Scientist: The target is large ribosomal subunit protein bL17m from Geodia barretti: MRHGWKFRRLGRDTVHRRALLKNLATALIKHERIVTTLAKAKELRRVGDKMITLGKRNTPGSRAEAECWMREHSLVPKLFGELSLRYEGRAGGYTRLLHIPNRVGDNAKMAVVELVDNS

The starting binder is a 66-residue minibinder: GKSRRQRLRDEALRFISDYMMENGLEFAPVEELLRQFKKYLKEEGSPFTAEDVDELIASKAWYLGQ

The predicted pose of the binder on its target:
């Protein structure tokens, strides 16, 4: 199943994709609603849910891991304070993926990823 | 016939689509896209206002199946 070449071959593409995911995750925490392609939105959902879980756990290890995803460290107080408190009573599912019409120019499948409204 | 809200929704989604393609954006915050859309409406002399856009978004009417 795991293949060293395949794992390393994805290293450059994985590094590029991970950099994009860090930008997306940072934007999601900062702005709370992001438009992107469906494929990226699905990945962002997983990362977003994980980040909020890390914020709620709030251990030195979870903080270090969450900080690895953030491009803007000024968002650490938001993640570990405001957002952690907002979702304290929710056991999971902190993000929502909403389909929107395909992009006209290239017919790309598009979606919105947003933090769930807890009110 | 489409309602006034449905027409605004369609126009917003078309604008977002065009804006992202023209600027090569792989993603964008919804708030930034809406800010640009509001500018567009004003510049085009649209009967839709910034407040109409805010109401559309708050109502969740801009998603598919709404």
């Amino acid at each position: 199943m795991r293949h060293g070449w395949k794992f390393r071959r994805l290293g450059r593409d994985t590094v590029h994709r991970r950099a994009l995911l860090k930008n997306l995750a940072t934007a999601l925490i900062k702005h709370e609603r992001i438009v992107t392609t469906l494929a990226k939105a699905k990945e962002l959902r997983r990362v977003g849910d994980k980040m909020i879980t890390l914020g709620k756990r709030n251990t030195p290890g979870s903080r270090a891991e969450a900080e690895c995803w953030m491009r803007e460290h000024s968002l650490v107080p938001k993640l570990f304070g405001e957002l952690s408190l907002r979702y304290e009573g929710r056991a999971g599912g902190y993000t929502r993926l909403l389909h929107i019409p395909n992009r006209v120019g290239d017919n790309a499948k598009m979606a919105v990823v947003e933090l769930v409204d807890n009110s | 016939g489409k309602s006034r809200r449905q027409r605004l929704r369609d126009e917003a989604l078309r604008f977002i689509s065009d804006y992202m393609m023209e600027n090569g954006l792989e993603f964008a915050p919804v708030e930034e896209l809406l800010r640009q859309f509001k500018k567009y409406l004003k510049e085009e002399g649209s009967p839709f206002t910034a407040e109409d856009v805010d109401e559309l978004i708050a109502s969740k009417a801009w998603y598919l199946g709404q």

How does it sit?

Colleague: Structures and outcomes here all come from computer prediction, with no lab measurement. The binder's first helix lays L13, S17, M20 and M21 across the target's I100 to D106 loop and neighboring strands. Binder A28 and V30 form backbone hydrogen bonds with target V35 and R33, while binder F27 nestles among target L20, N23, L24, A27, I34 and T36. Near the binder's end, Y63 rests on target L98 and V112.

Scientist: The first trial is E31R. What happens?

Colleague: It is predicted to be neutral. The helix 2 glutamate only grazes target H31 and R33, and arginine finds no lasting partner. The starting design remains the template, the best so far, on which each change is made.

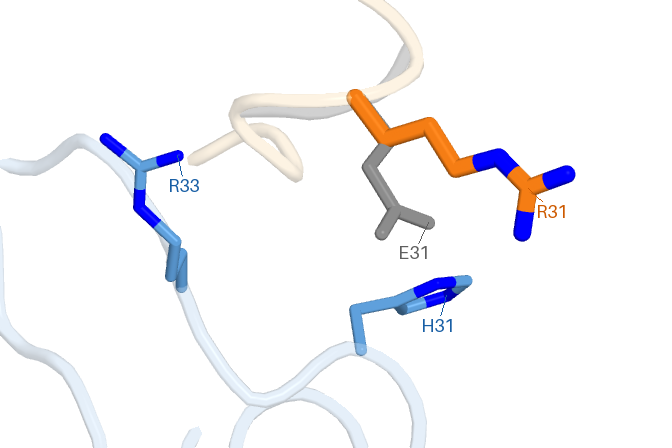
E31R near target H31 and R33, with the old side chain gray, the new one orange and target residues blue. These views use one predicted model apiece and draw its polar contacts as dashes; some don't hold up in repeat predictions, and the text doesn't count them.

Scientist: What about L13F, in helix 1?

Colleague: Predicted binding is stronger, and F13 joins the template. Both residues lie against target I100 and P101. The broader ring may cover this nonpolar patch better, though it gains no new partner.

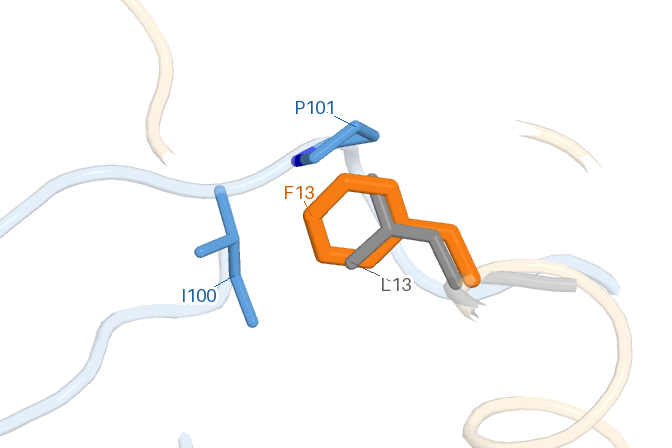
L13F beside target I100 and P101.

Scientist: And Q66L, at the binder's tip?

Colleague: That makes no predicted difference. Glutamine has no stable contact, and leucine reaches target P101, but a contact from a chain end may be too loose to matter. Q66 stays.

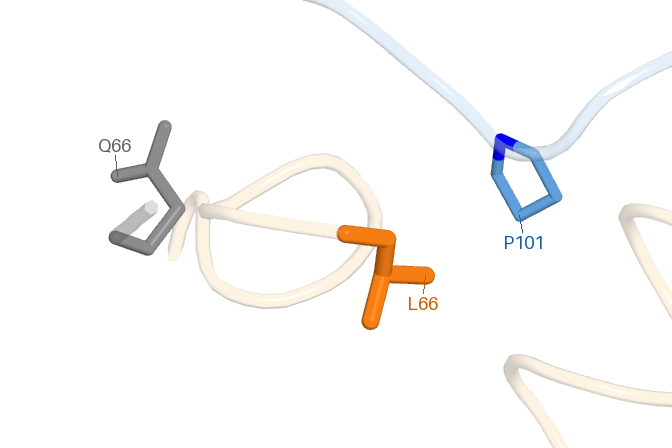
Q66L near target P101, with the old binder laid onto the new pose.

Scientist: How does E26Q fare?

Colleague: It is predicted to be harmless, without earning a place. Glutamine adds contact with target L20 and keeps this loop residue's hydrogen bond to target T36, which uses the binder's backbone and needs no charge.

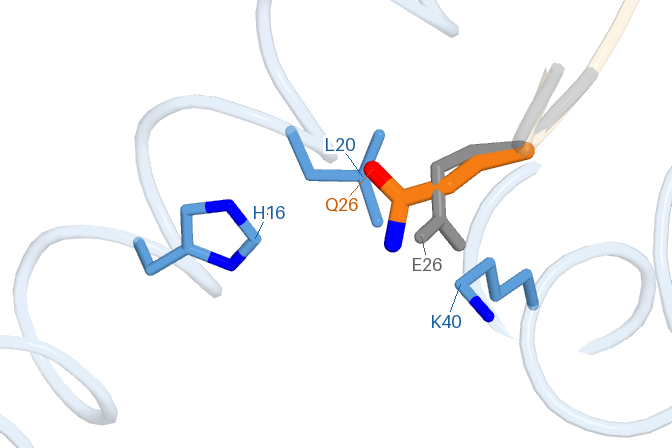
E26Q with target H16, L20 and K40.

Scientist: Next come M20L, E26K, F27Y and A28V together.

Colleague: Predicted binding is weaker, so none is kept. Leucine only brushes target V35 and M110, where methionine packs. Tyrosine at 27 loses target L20, N23 and T36, while positions 26 and 28 retain their backbone bonds. Poorer packing is a plausible cause, but no single change can be blamed.

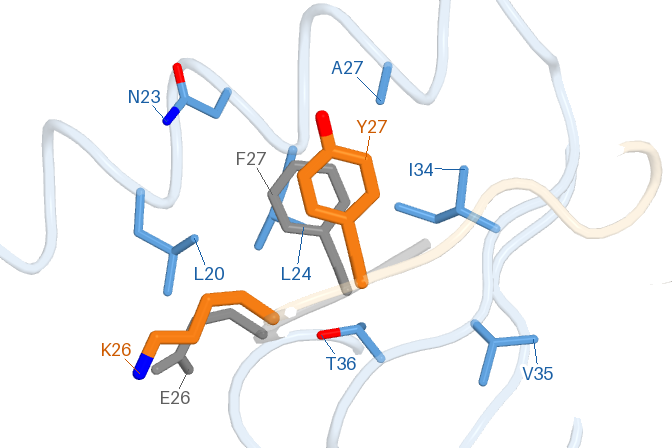
F27Y and E26K with target L20, N23, L24, A27, I34, V35 and T36.

Scientist: What does K60Q do?

Colleague: It is predicted to be neutral. The loop lysine sits near target R33 and R96, both also positive, whereas glutamine just skims R96. Removing that apparent repulsion brings no benefit, and K60 remains.

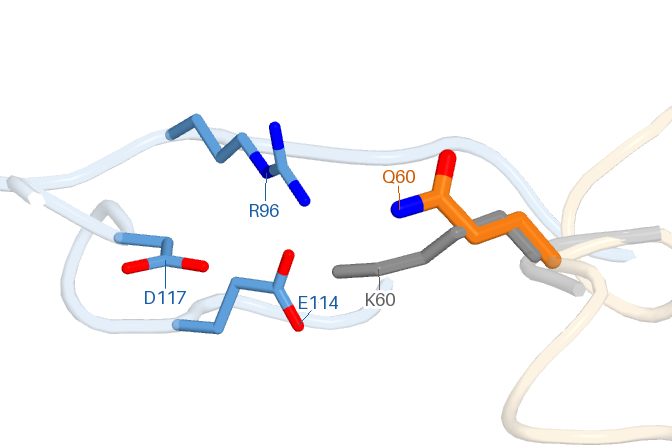
K60Q with target R96, E114 and D117.

Scientist: And I57W, in helix 3?

Colleague: Predicted binding is about the same, so the template stands. Isoleucine scarcely reaches target R33. Tryptophan lies against it, but binder V30 loses contact with target I34, perhaps offsetting any gain.

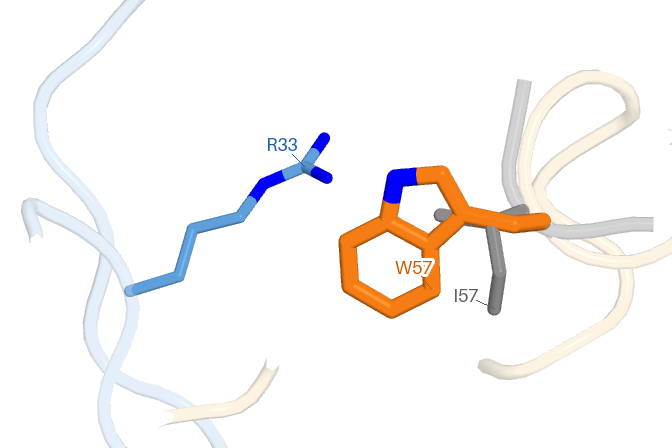
I57W beside target R33.

Scientist: What comes of M20Y?

Colleague: It is predicted to be strongly deleterious and is dropped. Tyrosine keeps methionine's partners, target V35 and M110, adds R103, and hydrogen-bonds to the V35 backbone, while binder M21 loses target D106. The contacts hardly explain so large a fall; perhaps this site favors methionine's slender, flexible shape.

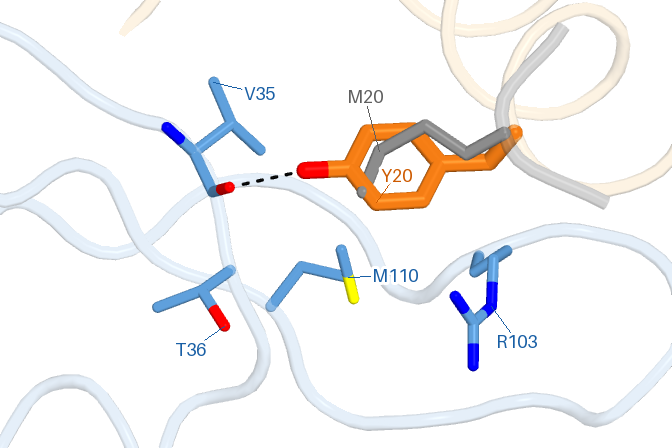
M20Y with target V35, T36, R103 and M110.

Scientist: Now F13L, V30I, L33Y and K60A at once?

Colleague: Predicted binding is far weaker, and all are discarded. In the template, F13 covers target I100 and P101, V30 meets target R33, I34 and V112, and L33 rests on target V35. The variant has no reliable pose, so its contacts cannot identify a cause.

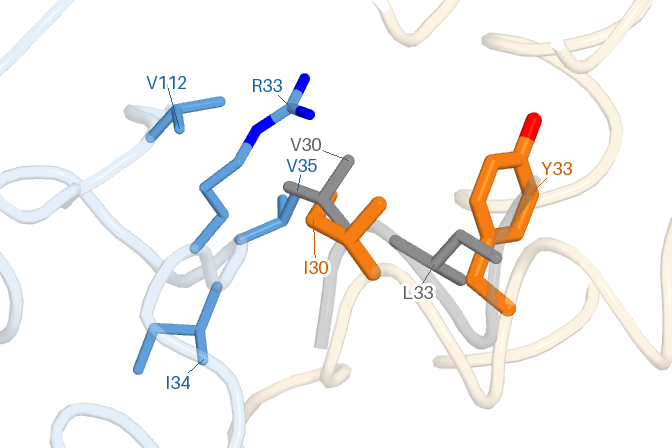
V30I and L33Y with target R33, I34, V35 and V112.

Scientist: What about I57D?

Colleague: This change is predicted to be beneficial and enters the template. Aspartate turns a glancing contact with target R33 into a salt bridge. Since tryptophan there is neutral, complementary charge seems to count for more than bulk. Binder E26 also gains contact with target K40, and binder L64 with target L98.

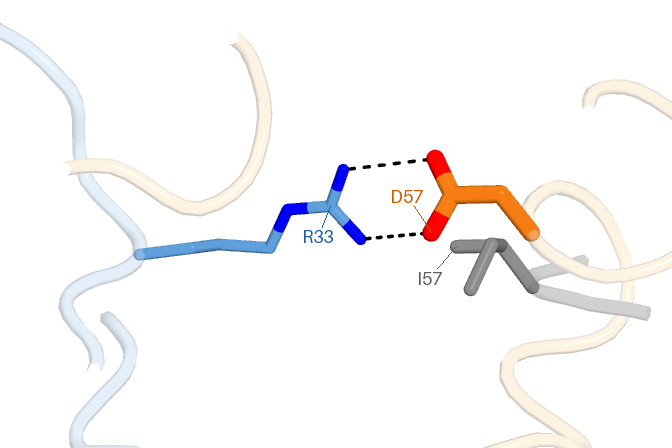
I57D beside target R33.

Scientist: And L33Y by itself?

Colleague: It is predicted to be very harmful, so leucine stays. Leucine in helix 2 sits against target V35; tyrosine barely reaches it, and binder M20 loses it too. The larger ring probably disrupts their shared packing, which could also account for the earlier combination containing L33Y.

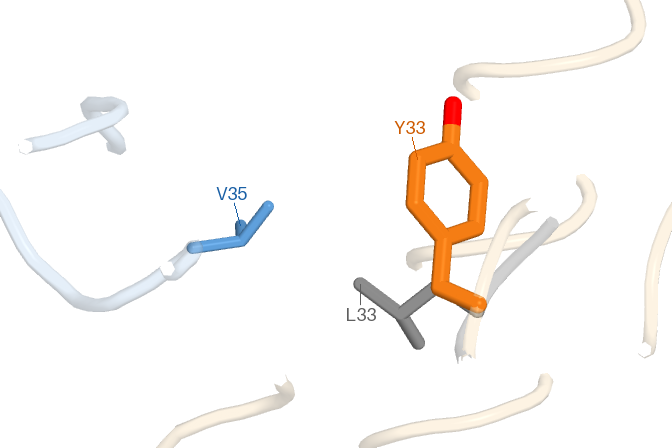
L33Y beside target V35.

Scientist: The next trial combines E26Q, V30I, K60E and L64R.

Colleague: Together they are predicted to be neutral and are not adopted. Glutamine keeps the contacts at 26, and isoleucine adds target V35 and V112. Glutamate at 60 forfeits the salt bridges that lysine makes in this template, to target E114 and D117, while arginine at 64 picks up E114. Gains and losses may cancel.

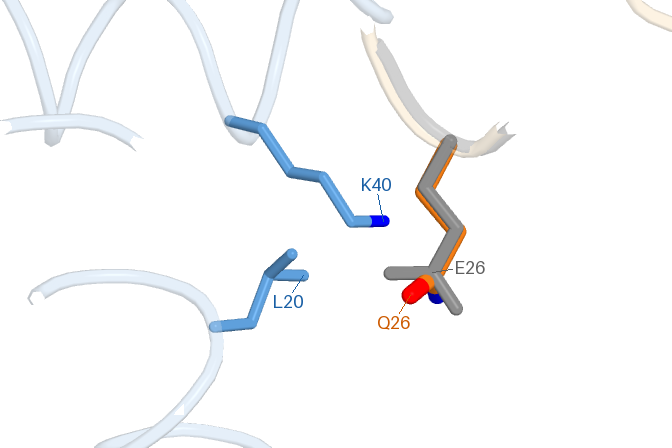
E26Q with target L20 and K40.

Scientist: What does E31S do?

Colleague: Predicted binding holds level, and the template is unchanged. Binder E31 now has a salt bridge to target R33, whereas serine only grazes target H31. That bridge looks dispensable, possibly because binder D57 already pairs with the arginine.

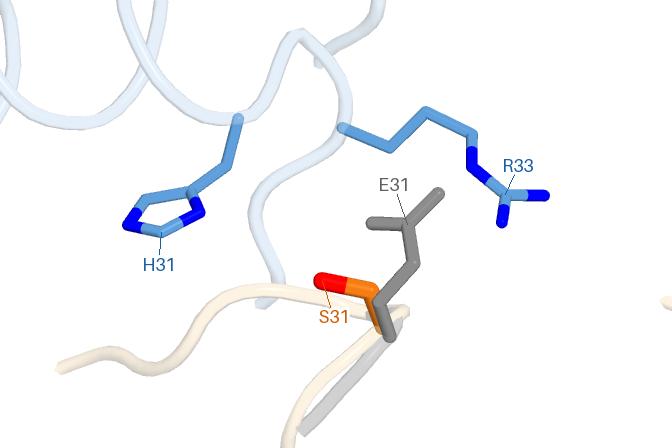
E31S with target H31 and R33.

Scientist: How about A12L, E26D, E31S and L64K?

Colleague: Predicted binding is stronger, and all four carry forward. Lysine at 64 keeps target L98 and takes over the E114 salt bridge from binder K60, despite approaching positive target R96. Aspartate at 26 keeps target L20, K40 and T36, and position 12 has no steady contact either way. E31S alone is neutral, but the credit cannot be assigned further.

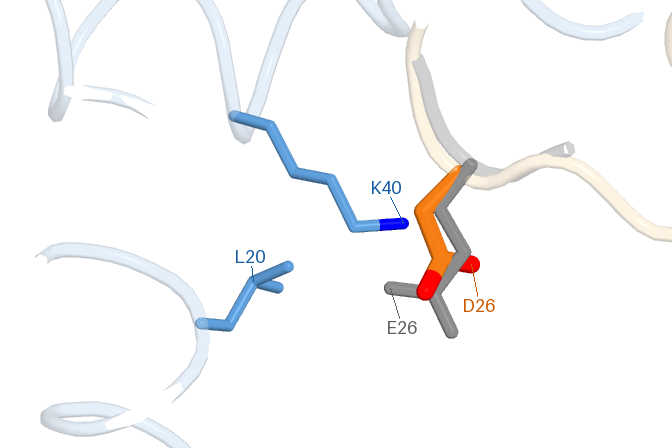
E26D with target L20 and K40.

Scientist: And P47D?

Colleague: It is predicted to be neutral, so proline remains. Neither residue in this binder loop engages the target.

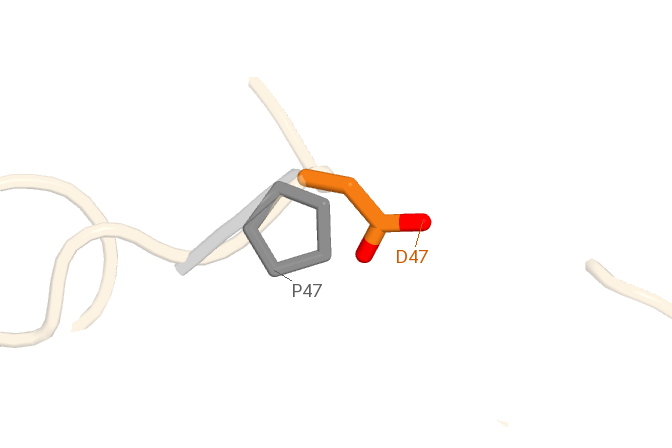
P47D, with no target residue close enough to be drawn.

Scientist: What happens on going back with F13L?

Colleague: The reversal is predicted to be harmless, though F13 is retained. Leucine still covers target I100 and P101, and binder M20 regains target V35. The ring's earlier advantage apparently depends on the surrounding design.

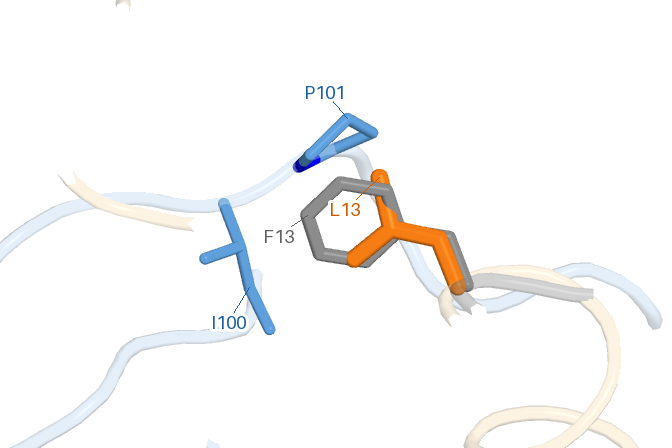
F13L beside target I100 and P101.

Scientist: Then L12F, E51D, K64L and G65D?

Colleague: Predicted binding hardly moves, and the template stays. Positions 12, 51 and 65 make no steady contacts. Leucine at 64 keeps target L98 but loses the bridge to target E114, which binder K60 resumes. The two lysines may be able to substitute for each other.

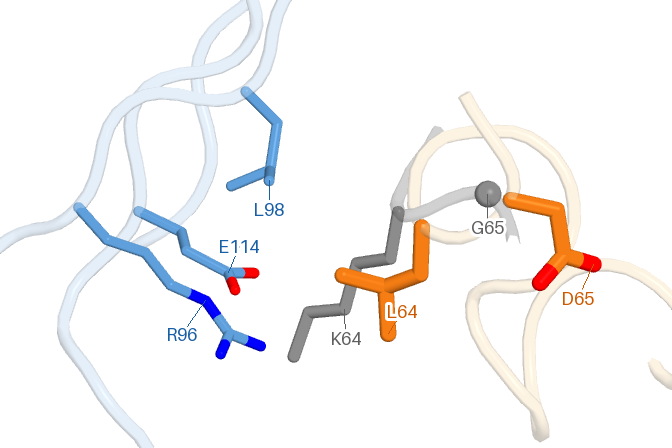
K64L and G65D with target R96, L98 and E114.

Scientist: What about Y63F?

Colleague: It is predicted to be deleterious, so tyrosine stays. The ring still lies on target L98 and V112, but without the hydroxyl, hydrogen bonds to target R33 and E114 disappear. Binder K60 and K64 lose packing too, suggesting that the hydroxyl helps position this loop.

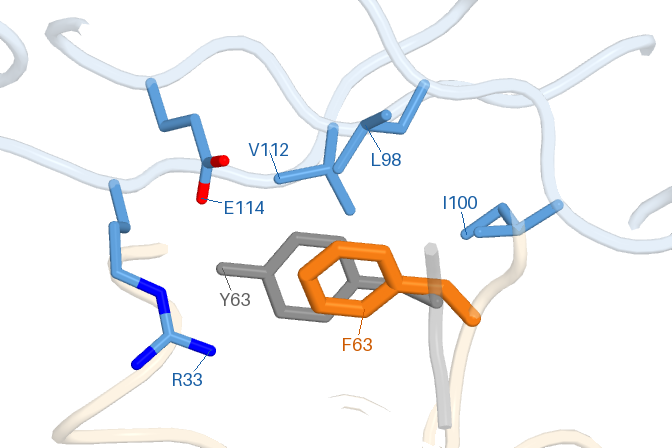
Y63F with target R33, L98, I100, V112 and E114.

Scientist: And A28W?

Colleague: That is predicted to be neutral and is left out. Both residues bond to target V35 through the backbone, which probably explains the tolerance for such different sizes.

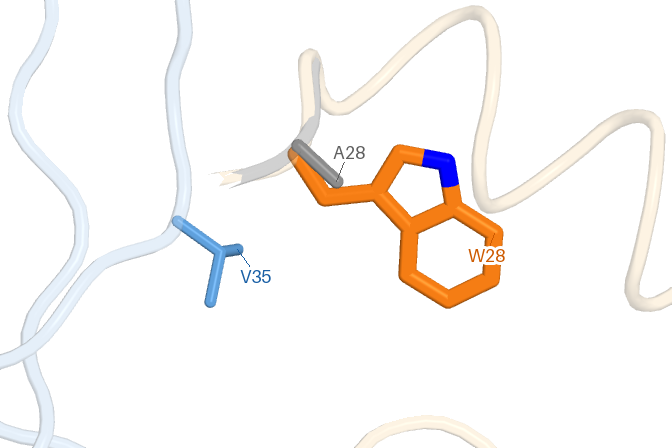
A28W beside target V35.

Scientist: Which design is best overall?

Colleague: The one carrying A12L, L13F, E26D, E31S, I57D and L64K. Its modelled interface is confident, and its predicted binding is far stronger than at the start: GKSRRQRLRDELFRFISDYMMENGLDFAPVSELLRQFKKYLKEEGSPFTAEDVDELDASKAWYKGQ

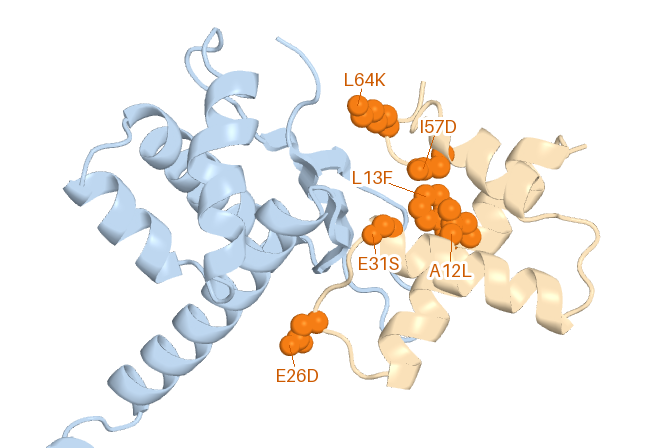
The final complex, with the target pale blue, the binder pale orange and side chains that differ from the start as orange spheres.

Scientist: So what does this target want from a binder?

Colleague: The predictions favor backbone pairing of binder 28 and 30 with target V35 and R33, surrounded by well-fitted nonpolar side chains. That means methionine at 20 against target M110, leucine at 33 against V35, and phenylalanine or leucine at 13 over I100 and P101. Binder F27 contacts a broad patch of the target, though it is never changed alone.

Among polar contacts, they favor aspartate at 57 facing target R33, and tyrosine at 63 hydrogen-bonding to target R33 and E114. A positive side chain at 60 or 64 can pair with E114, although its benefit is not isolated. Positions 26, 28, 31, 47 and 66 tolerate the single changes tried.

They argue against tyrosine at 20 or 33 and against removing the hydroxyl at 63. Extra contacts alone, as with L66 or W57, bring no predicted gain.